Biochemist: The target is a C2 domain-containing protein from Crotalaria pallida, possibly just one domain of it: MKGHPMRNNGRLTLRNNDNNNITGDKQKKKRFSTDDDDDRQILTEQRARTMQNMKLKSVITDNTRYILHVKIIKALGIDSPMLHPLVRHRFYKVALWVEPNKECYTSMVQGCTPQWLDILHIDLKNPCDHPFLYVEVLRFGSKVDPGTSNGMVVVGRARISYPKEPGCEVTGRVVDLLRPDQGGKAKPEGLIRLSMKLERFGSFS

The starting binder is a nanobody, numbered sequentially along its chain: DVQLQESGGGLVQAGGSLRLSCAASGSIRSLYAIGWWRQAPGKEREFVARINLEDSIILADSVKGRFTISIDSAENTLALQMNRLKPEDTAVYYCFAILDSKYWGQGTQVTVSS

Predicted starting complex, target first:
């Protein structure tokens, strides 16, 4: 399963493959332009109806794009020294995604209450197909932490509903983080503060 | 800096009820989260309940349906109403808050006798 935010530093994922397949390519127009008077009229009407349906479908699907803007403000109450006394190095990034395998990442910030203020942009074809924003807060930089051999630990996860109406904005929302346990049960630990806004592009043609 | 003081602990028979309170030195409404953890003898601390700035409530599975968490804004206190108490609810209950860091109270003992 690759929905996992592994650190692929060379794969900053704005969807640059937001398919330029919208080119009006030459789908084969089989020109059934055989033209007896009655057959021609029937074929013309069928062709017109087909073209109208393709037009309506094109208006609905082909030119519409969305960008979800996410400002990752800060995380709070993560890696509390009382609960995690062995943590020595506090370097954090946030991984976020809507579609699987299209993760993006904040900068790395050091501190007990990391503050990023990073604005990240997620390209979407259809927000309704992927109704949630996923975030993971990741700690890096310590070989003495018992998380992994490379020192990377997931310290909090959230699944967040984002605005589906274009132009709608959520400012400074506080979201609970669930910390995964090696025993498989997540527990509430910490919070993340973020803002979200959905923009729409490529209006109806 | 946030100072937290728990009260309302005590001895109660199984099936009984207790109400814990936590007073905060600053406005509870300014906190990102406030809630309860507990620790039984010989065990690690266990999450019980919390409420965040968005009024989102999380309860541990072990207390769902029996415990209720609430904020009294007029008294500036957090409450934990504990009903149908069981001997396994015996623990020291700690209030905690999240603002610039995580803050803890000193704890109040709850003992449920069988």
């Amino acid at each position: 399963m690759k929905g996992h935010p592994m650190r692929n530093n060379g794969r900053l994922t704005l969807r640059n493959n937001d398919n330029n397949n919208i080119t009006g390519d030459k789908q084969k127009k089989k020109r059934f332009s055989t033209d007896d008077d009655d057959d021609r009229q029937i074929l013309t009407e069928q062709r017109a109806r087909t073209m109208q349906n393709m037009k309506l479908k094109s208006v609905i699907t082909d030119n519409t794009r969305y960008i979800l803007h996410v400002k990752i403000i800060k995380a709070l109450g993560i890696d509390s020294p009382m609960l995690h006394p062995l943590v020595r190095h506090r370097f954090y990034k946030v991984a976020l995604w809507v579609e699987p395998n299209k993760e993006c990442y904040t900068s790395m910030v050091q501190g007990c209450t990391p503050q990023w203020l990073d604005i990240l942009h997620i390209d979407l074809k259809n927000p309704c197909d992927h109704p949630f924003l996923y975030v993971e807060v990741l700690r890096f930089g310590s070989k003495v932490d018992p998380g992994t051999s490379n020192g990377m630990v997931v310290v909090g996860r959230a699944r967040i509903s984002y605005p589906k109406e274009p132009g709608c904005e959520v400012t400074g929302r506080v979201v609970d983080l669930l910390r995964p346990d090696q025993g498989g049960k997540a527990k509430p630990e910490g919070l993340i503060r973020l803002s979200m806004k959905l923009e729409r592009f490529g209006s109806f043609s | 800096d946030v100072q937290l003081q728990e009260s309302g602990g005590g001895l109660v028979q199984a099936g009984g009820s207790l109400r814990l309170s936590c007073a905060a030195s600053g406005s509870i409404r300014s906190l990102y989260a406030i809630g309860w953890w507990r620790q039984a003898p010989g065990k690690e601390r266990e999450f019980v309940a919390r409420i965040n700035l968005e009024d989102s409530i999380i309860l541990a599975d072990s207390v769902k349906g029996r415990f209720t968490i609430s904020i009294d804004s007029a008294e500036n206190t957090l409450a934990l109403q504990m009903n149908r108490l069981k001997p396994e609810d015996t623990a020291v209950y700690y209030c905690f808050a999240i603002l610039d860091s995580k803050y803890w109270g000193q704890g109040t003992q709850v003992t449920v006798s069988s």

How does it sit?

Structural biologist: All structures and effects on binding here come from prediction, not from experiment. The binder's CDR2 lies against the target's strands, with R50, N52 and S56 around target D176. Y32 in CDR1 and I98 in CDR3 cover target L76 and L191. Framework residues join in: F47 meets target P188, while W37, R45 and W104 meet the target's M82–L83 loop.

Biochemist: What happens when the binder takes R50F and D100S?

Structural biologist: R50 forms a salt bridge with target D176 and hydrogen-bonds to the target's G190 backbone; D100's backbone bonds to target T113. The pair is strongly disfavored by the calculation, which cannot place the binder reliably. Phenylalanine can make neither of arginine's bonds, a likely cost, so the starting sequence remains the working design.

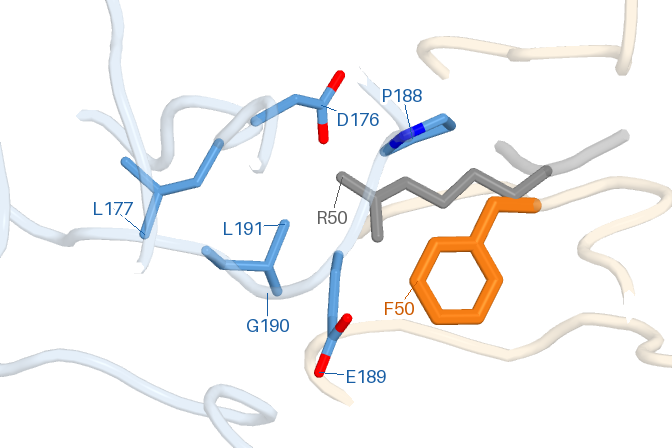
R50F near target D176 and G190, with the old side chain gray, the new one orange and target residues blue. In every panel, a dashed line is a polar contact in that particular model; the description keeps to bonds found in a majority of the models.

Biochemist: And S56H with I98P?

Structural biologist: S56 hydrogen-bonds to target D176, and I98 rests against target L76, G77 and L191. This variant comes out far behind in the prediction, its position uncertain. Proline may distort CDR3, or histidine may crowd the aspartate.

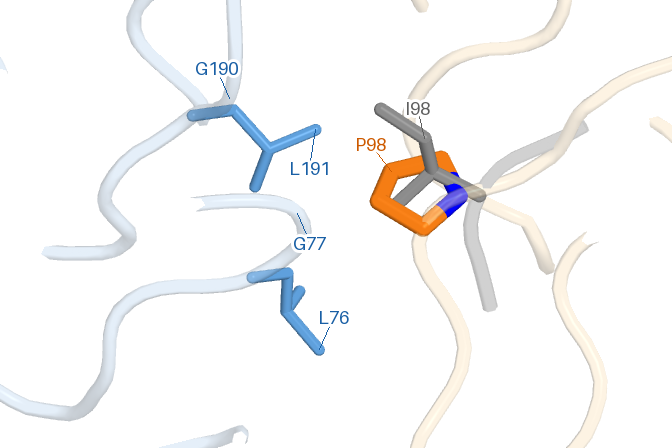
I98P beside target L76, G77 and L191.

Biochemist: How about A33L and I58H?

Structural biologist: A33 in CDR1 grazes target L191; I58 in CDR2 lies against target D176 and P188. Together they are predicted to be highly deleterious, and no dependable complex emerges. Leucine may need more room, and polar histidine may suit the proline ring less well.

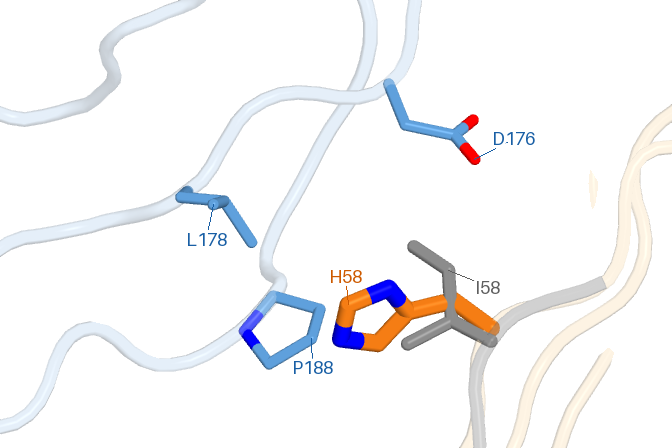
I58H with target D176 and P188.

Biochemist: What about L99M and D100Y in CDR3?

Structural biologist: L99 only brushes target L76, and D100 has its backbone bond to target T113. The calculation heavily disfavors them and leaves the binding mode unresolved. The old contacts don't explain this, since tyrosine could make the same backbone bond.

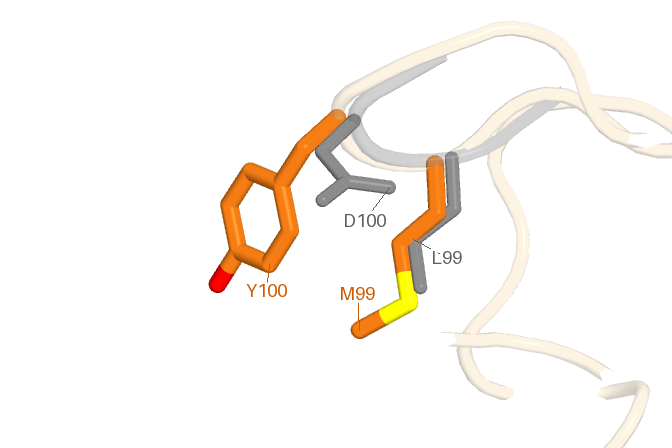
D100Y and L99M, with no target residue close enough to draw.

Biochemist: Suppose we take Y32W and R50Y.

Structural biologist: Y32 hydrogen-bonds to target K74 and touches target L76, V174 and L191, while R50 pairs with target D176. The variant comes out behind in the prediction, without a trustworthy placement. Losing the salt bridge may matter, as may tryptophan's bulk.

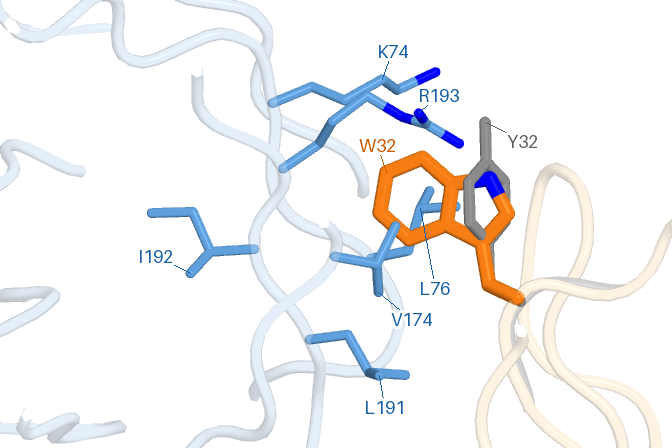
Y32W among target K74, L76, V174 and L191.

Biochemist: N52L and I58A, both in CDR2?

Structural biologist: N52 hydrogen-bonds to target D176, and I58 spans that residue and target P188. The predicted effect is severely deleterious, with no settled arrangement. Leucine cannot bond to the carboxylate, and alanine probably falls short of the proline.

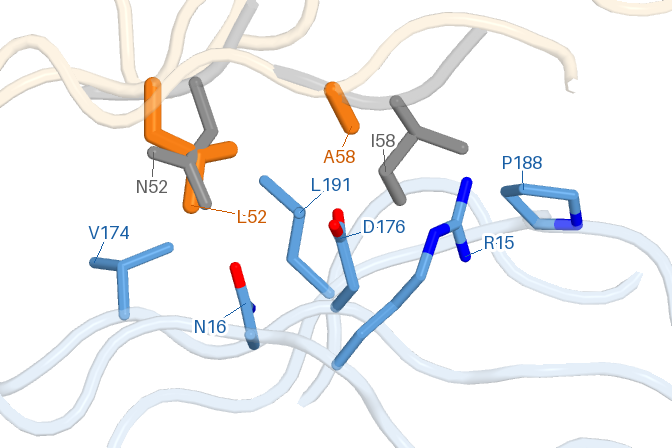
N52L and I58A near target D176 and P188.

Biochemist: Where do A33G and L53F lead?

Structural biologist: A33 sits at the edge of target L191, and L53 in CDR2 leans on target V174. They come out well behind in the prediction, and the docking is unclear. Glycine might loosen CDR1, or the rigid aromatic ring might fit poorly.

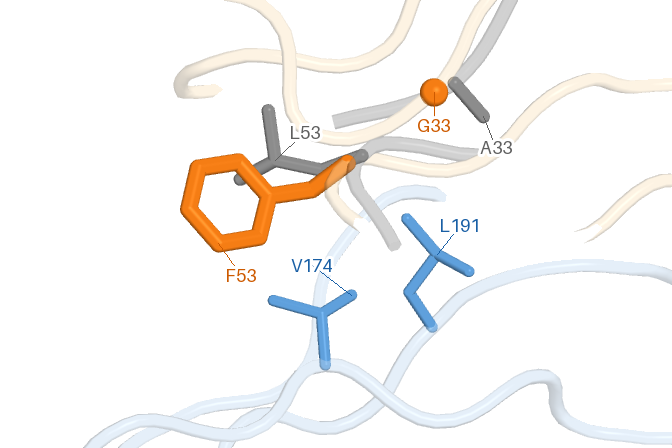
L53F and A33G with target V174 and L191.

Biochemist: And R29S with L53I?

Structural biologist: R29 in CDR1 has no lasting contact with the target; L53 meets target V174. This pair is strongly favored by the calculation and becomes the working design. I53 still touches V174 and S29 stays free, so the contacts don't explain the gain. Isoleucine's branching may fit better, or shedding a positive charge may help.

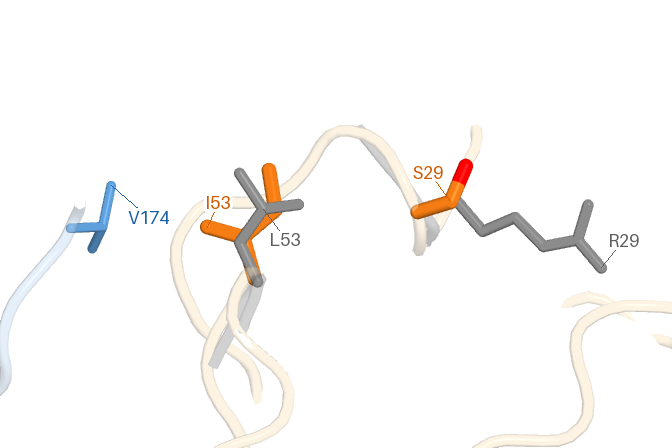
L53I and R29S with target V174, the old binder laid onto the new pose.

Biochemist: From there, what do D55G and S101K do?

Structural biologist: Neither D55 in CDR2 nor S101 in CDR3 steadily touches the target. The mutations are predicted to be neutral and are not kept. Both new residues also stay clear, which probably explains the tolerance, although binder W104 picks up target L83.

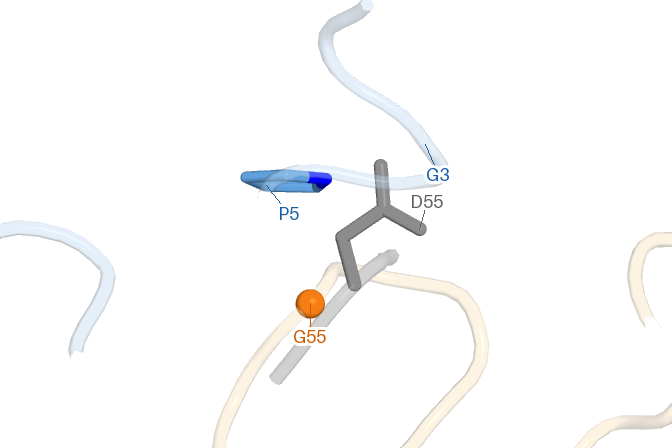
D55G with target G3 and P5.

Biochemist: Then I58V and I98S?

Structural biologist: I58 covers target D176 and P188; I98 now covers target L76 and L191. The calculation disfavors the pair by a wide margin and finds no convincing complex. Both side chains shrink, presumably giving up hydrophobic contact.

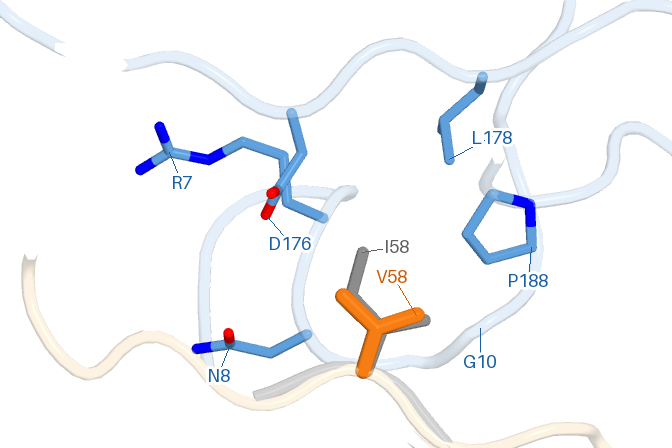
I58V near target D176 and P188, the variant laid onto the earlier design's pose.

Biochemist: How does R50A fare with L59F?

Structural biologist: R50 bridges target D176 and G190, whereas L59 in CDR2 makes no regular contact. The variant falls far behind in the prediction, with its placement in doubt. Alanine leaves both target groups without that partner, the likelier cause.

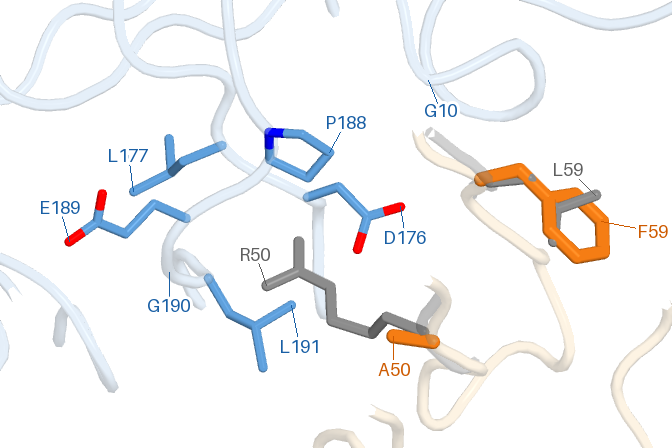
R50A and L59F near target D176 and G190, the variant laid onto the earlier design's pose.

Biochemist: What of R50H and I53R?

Structural biologist: R50 has those same bonds, and I53 lies on target V174. This round is predicted to be neutral, so the working design stands. H50 hydrogen-bonds to target D176, while R53 finds no steady partner and S56 loses its bond. Binder Y32 gains target R193, and W104 gains target L83. A polar partner for D176 may be enough here, even without a salt bridge.

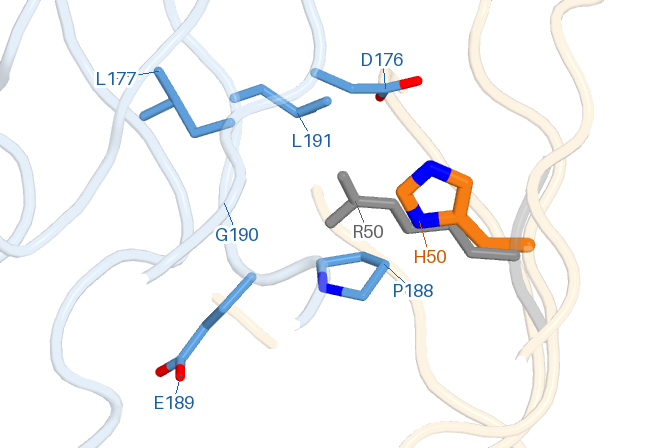
R50H beside target D176, P188 and G190.

Biochemist: I57F together with I98G?

Structural biologist: I57 in CDR2 has no consistent target contact; I98 sits against target L76 and L191. They are predicted to be very deleterious, and the binder's position is unreliable. Glycine offers those leucines no side chain, echoing the proline and serine variants, though each had a companion mutation.

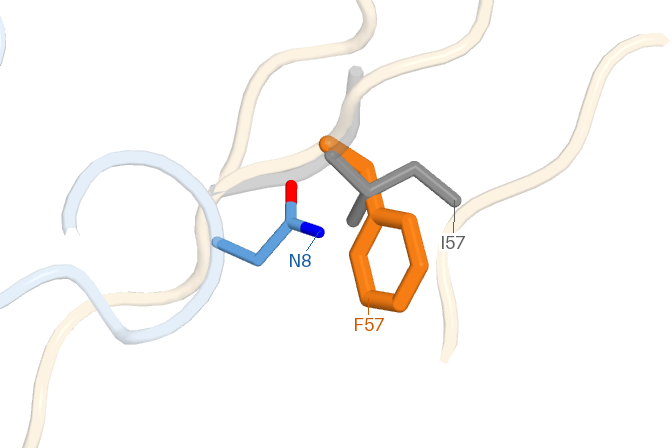
I57F with target N8, the variant laid onto the earlier design's pose.

Biochemist: What about R50L with N52R?

Structural biologist: Both original residues bond to target D176, and R50 also reaches the target's G190 backbone. The combination is sharply disfavored by the calculation, with no clear binding mode. Leucine puts a nonpolar group by the carboxylate, and the relocated arginine apparently cannot compensate here.

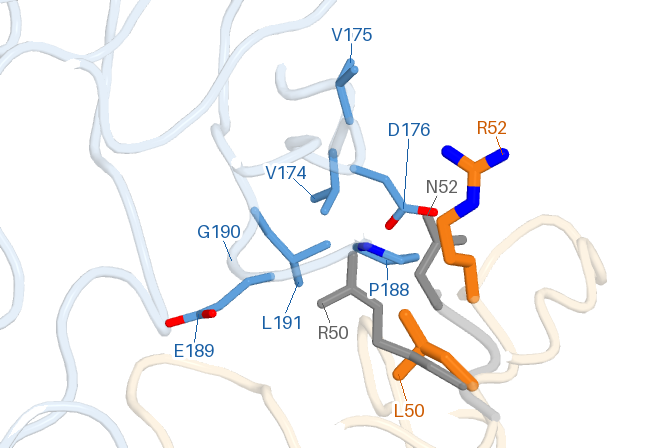
N52R and R50L around target D176 and G190.

Biochemist: And S56G with I57V?

Structural biologist: S56 hydrogen-bonds to target D176; I57 has no stable partner. These come out a long way behind in the prediction, without a credible placement. The S56 bond was lost harmlessly in the R50H round, so a more flexible CDR2 may be the better explanation.

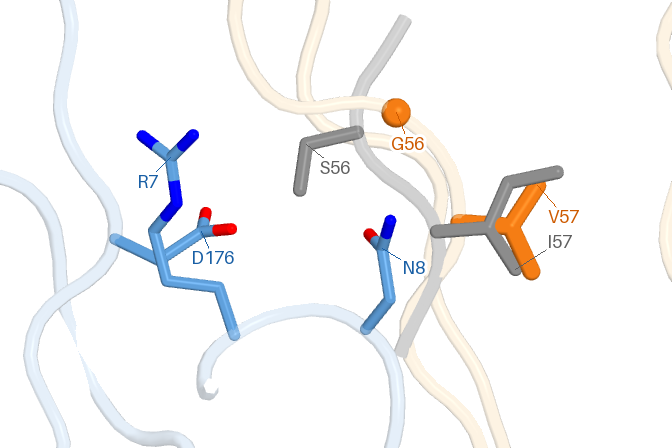
S56G and I57V near target R7, N8 and D176, the variant laid onto the earlier design's pose.

Biochemist: How do S56T and K102D fare?

Structural biologist: S56 bonds to target D176. K102 in CDR3 now touches target G77 and S80 and bonds to the G77 backbone. The pair is predicted to be highly beneficial and joins the working design. The binder shifts: D102 rests against S80 and hydrogen-bonds to it, while T56 only skims D176. Binder Y32 settles against target K74, and W104 against target L83. Aspartate is a good acceptor for serine's hydroxyl, and threonine may steady CDR2, but their contributions cannot be separated.

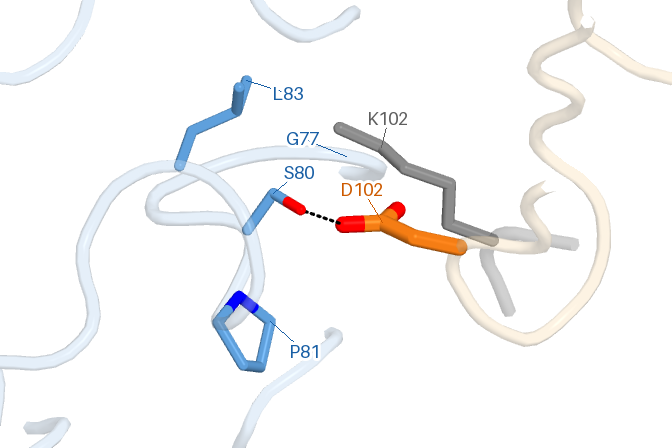
K102D beside target G77, S80, P81 and L83.

Biochemist: On that background, Y32Q and I58L?

Structural biologist: Y32 bonds to target K74 and contacts target L76 and V174; I58 meets target D176 and P188. The variant comes out level in the prediction and is not adopted. In a shifted pose, Q32 keeps L76 and hydrogen-bonds to target R193, and L58 retains isoleucine's partners. One polar bond seems to replace another, while leucine preserves the hydrophobic bulk.

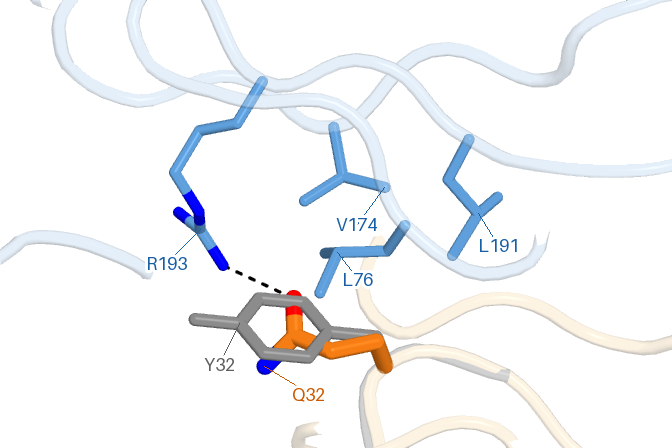
Y32Q among target L76, V174 and R193, the old binder laid onto the new pose.

Biochemist: And R50S with N52R?

Structural biologist: R50 bonds to target D176 and G190 and now also touches target P188; N52 bonds to D176. The pair is disfavored by the calculation. R52 takes over all of R50's contacts, leaving S50 idle, but the binder moves. Binder L31 gains a backbone bond to target L12, and Y32 gains target G10 and L191 while no longer resting against K74. Binder E54 loses both its contact and its backbone bond with target V174. Restoring the salt bridge from another position probably costs too much elsewhere.

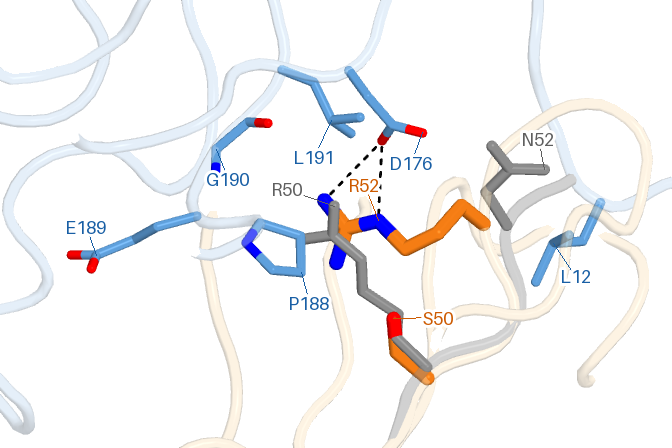
N52R and R50S near target D176, P188 and G190, the old binder laid onto the new pose.

Biochemist: Which design is best overall?

Structural biologist: The one carrying R29S, L53I, S56T and K102D. It comes out far ahead of the start in the prediction, with a confidently modelled interface: DVQLQESGGGLVQAGGSLRLSCAASGSISSLYAIGWWRQAPGKEREFVARINIEDTIILADSVKGRFTISIDSAENTLALQMNRLKPEDTAVYYCFAILDSDYWGQGTQVTVSS

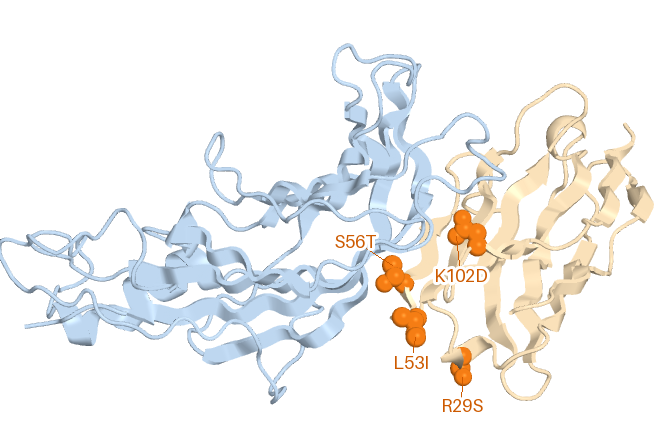
The final complex, with the target pale blue, the binder pale orange and side chains that differ from the start as orange spheres.

Biochemist: So what does this target want from a binder?

Structural biologist: The predictions favor polar partners for target D176: arginine at binder position 50, which also reaches the G190 backbone, supported by N52. Histidine at 50 is tolerated alongside I53R. They favor isoleucine or leucine at 58 against target P188, isoleucine at 98 against target L76 and L191, and I53 and E54 at target V174. Position 32 suits tyrosine or glutamine, each able to touch L76 and bond to a basic target residue. D102 by target S80 is favored together with T56, while framework W37, R45 and W104 cover the target's M82–L83 loop.

Because mutations come in pairs, individual blame is inferred. Still, the predictions argue against nonpolar residues, tyrosine or serine at 50, moving the arginine to 52, shrinking 58 or 98, and glycine or histidine at 56.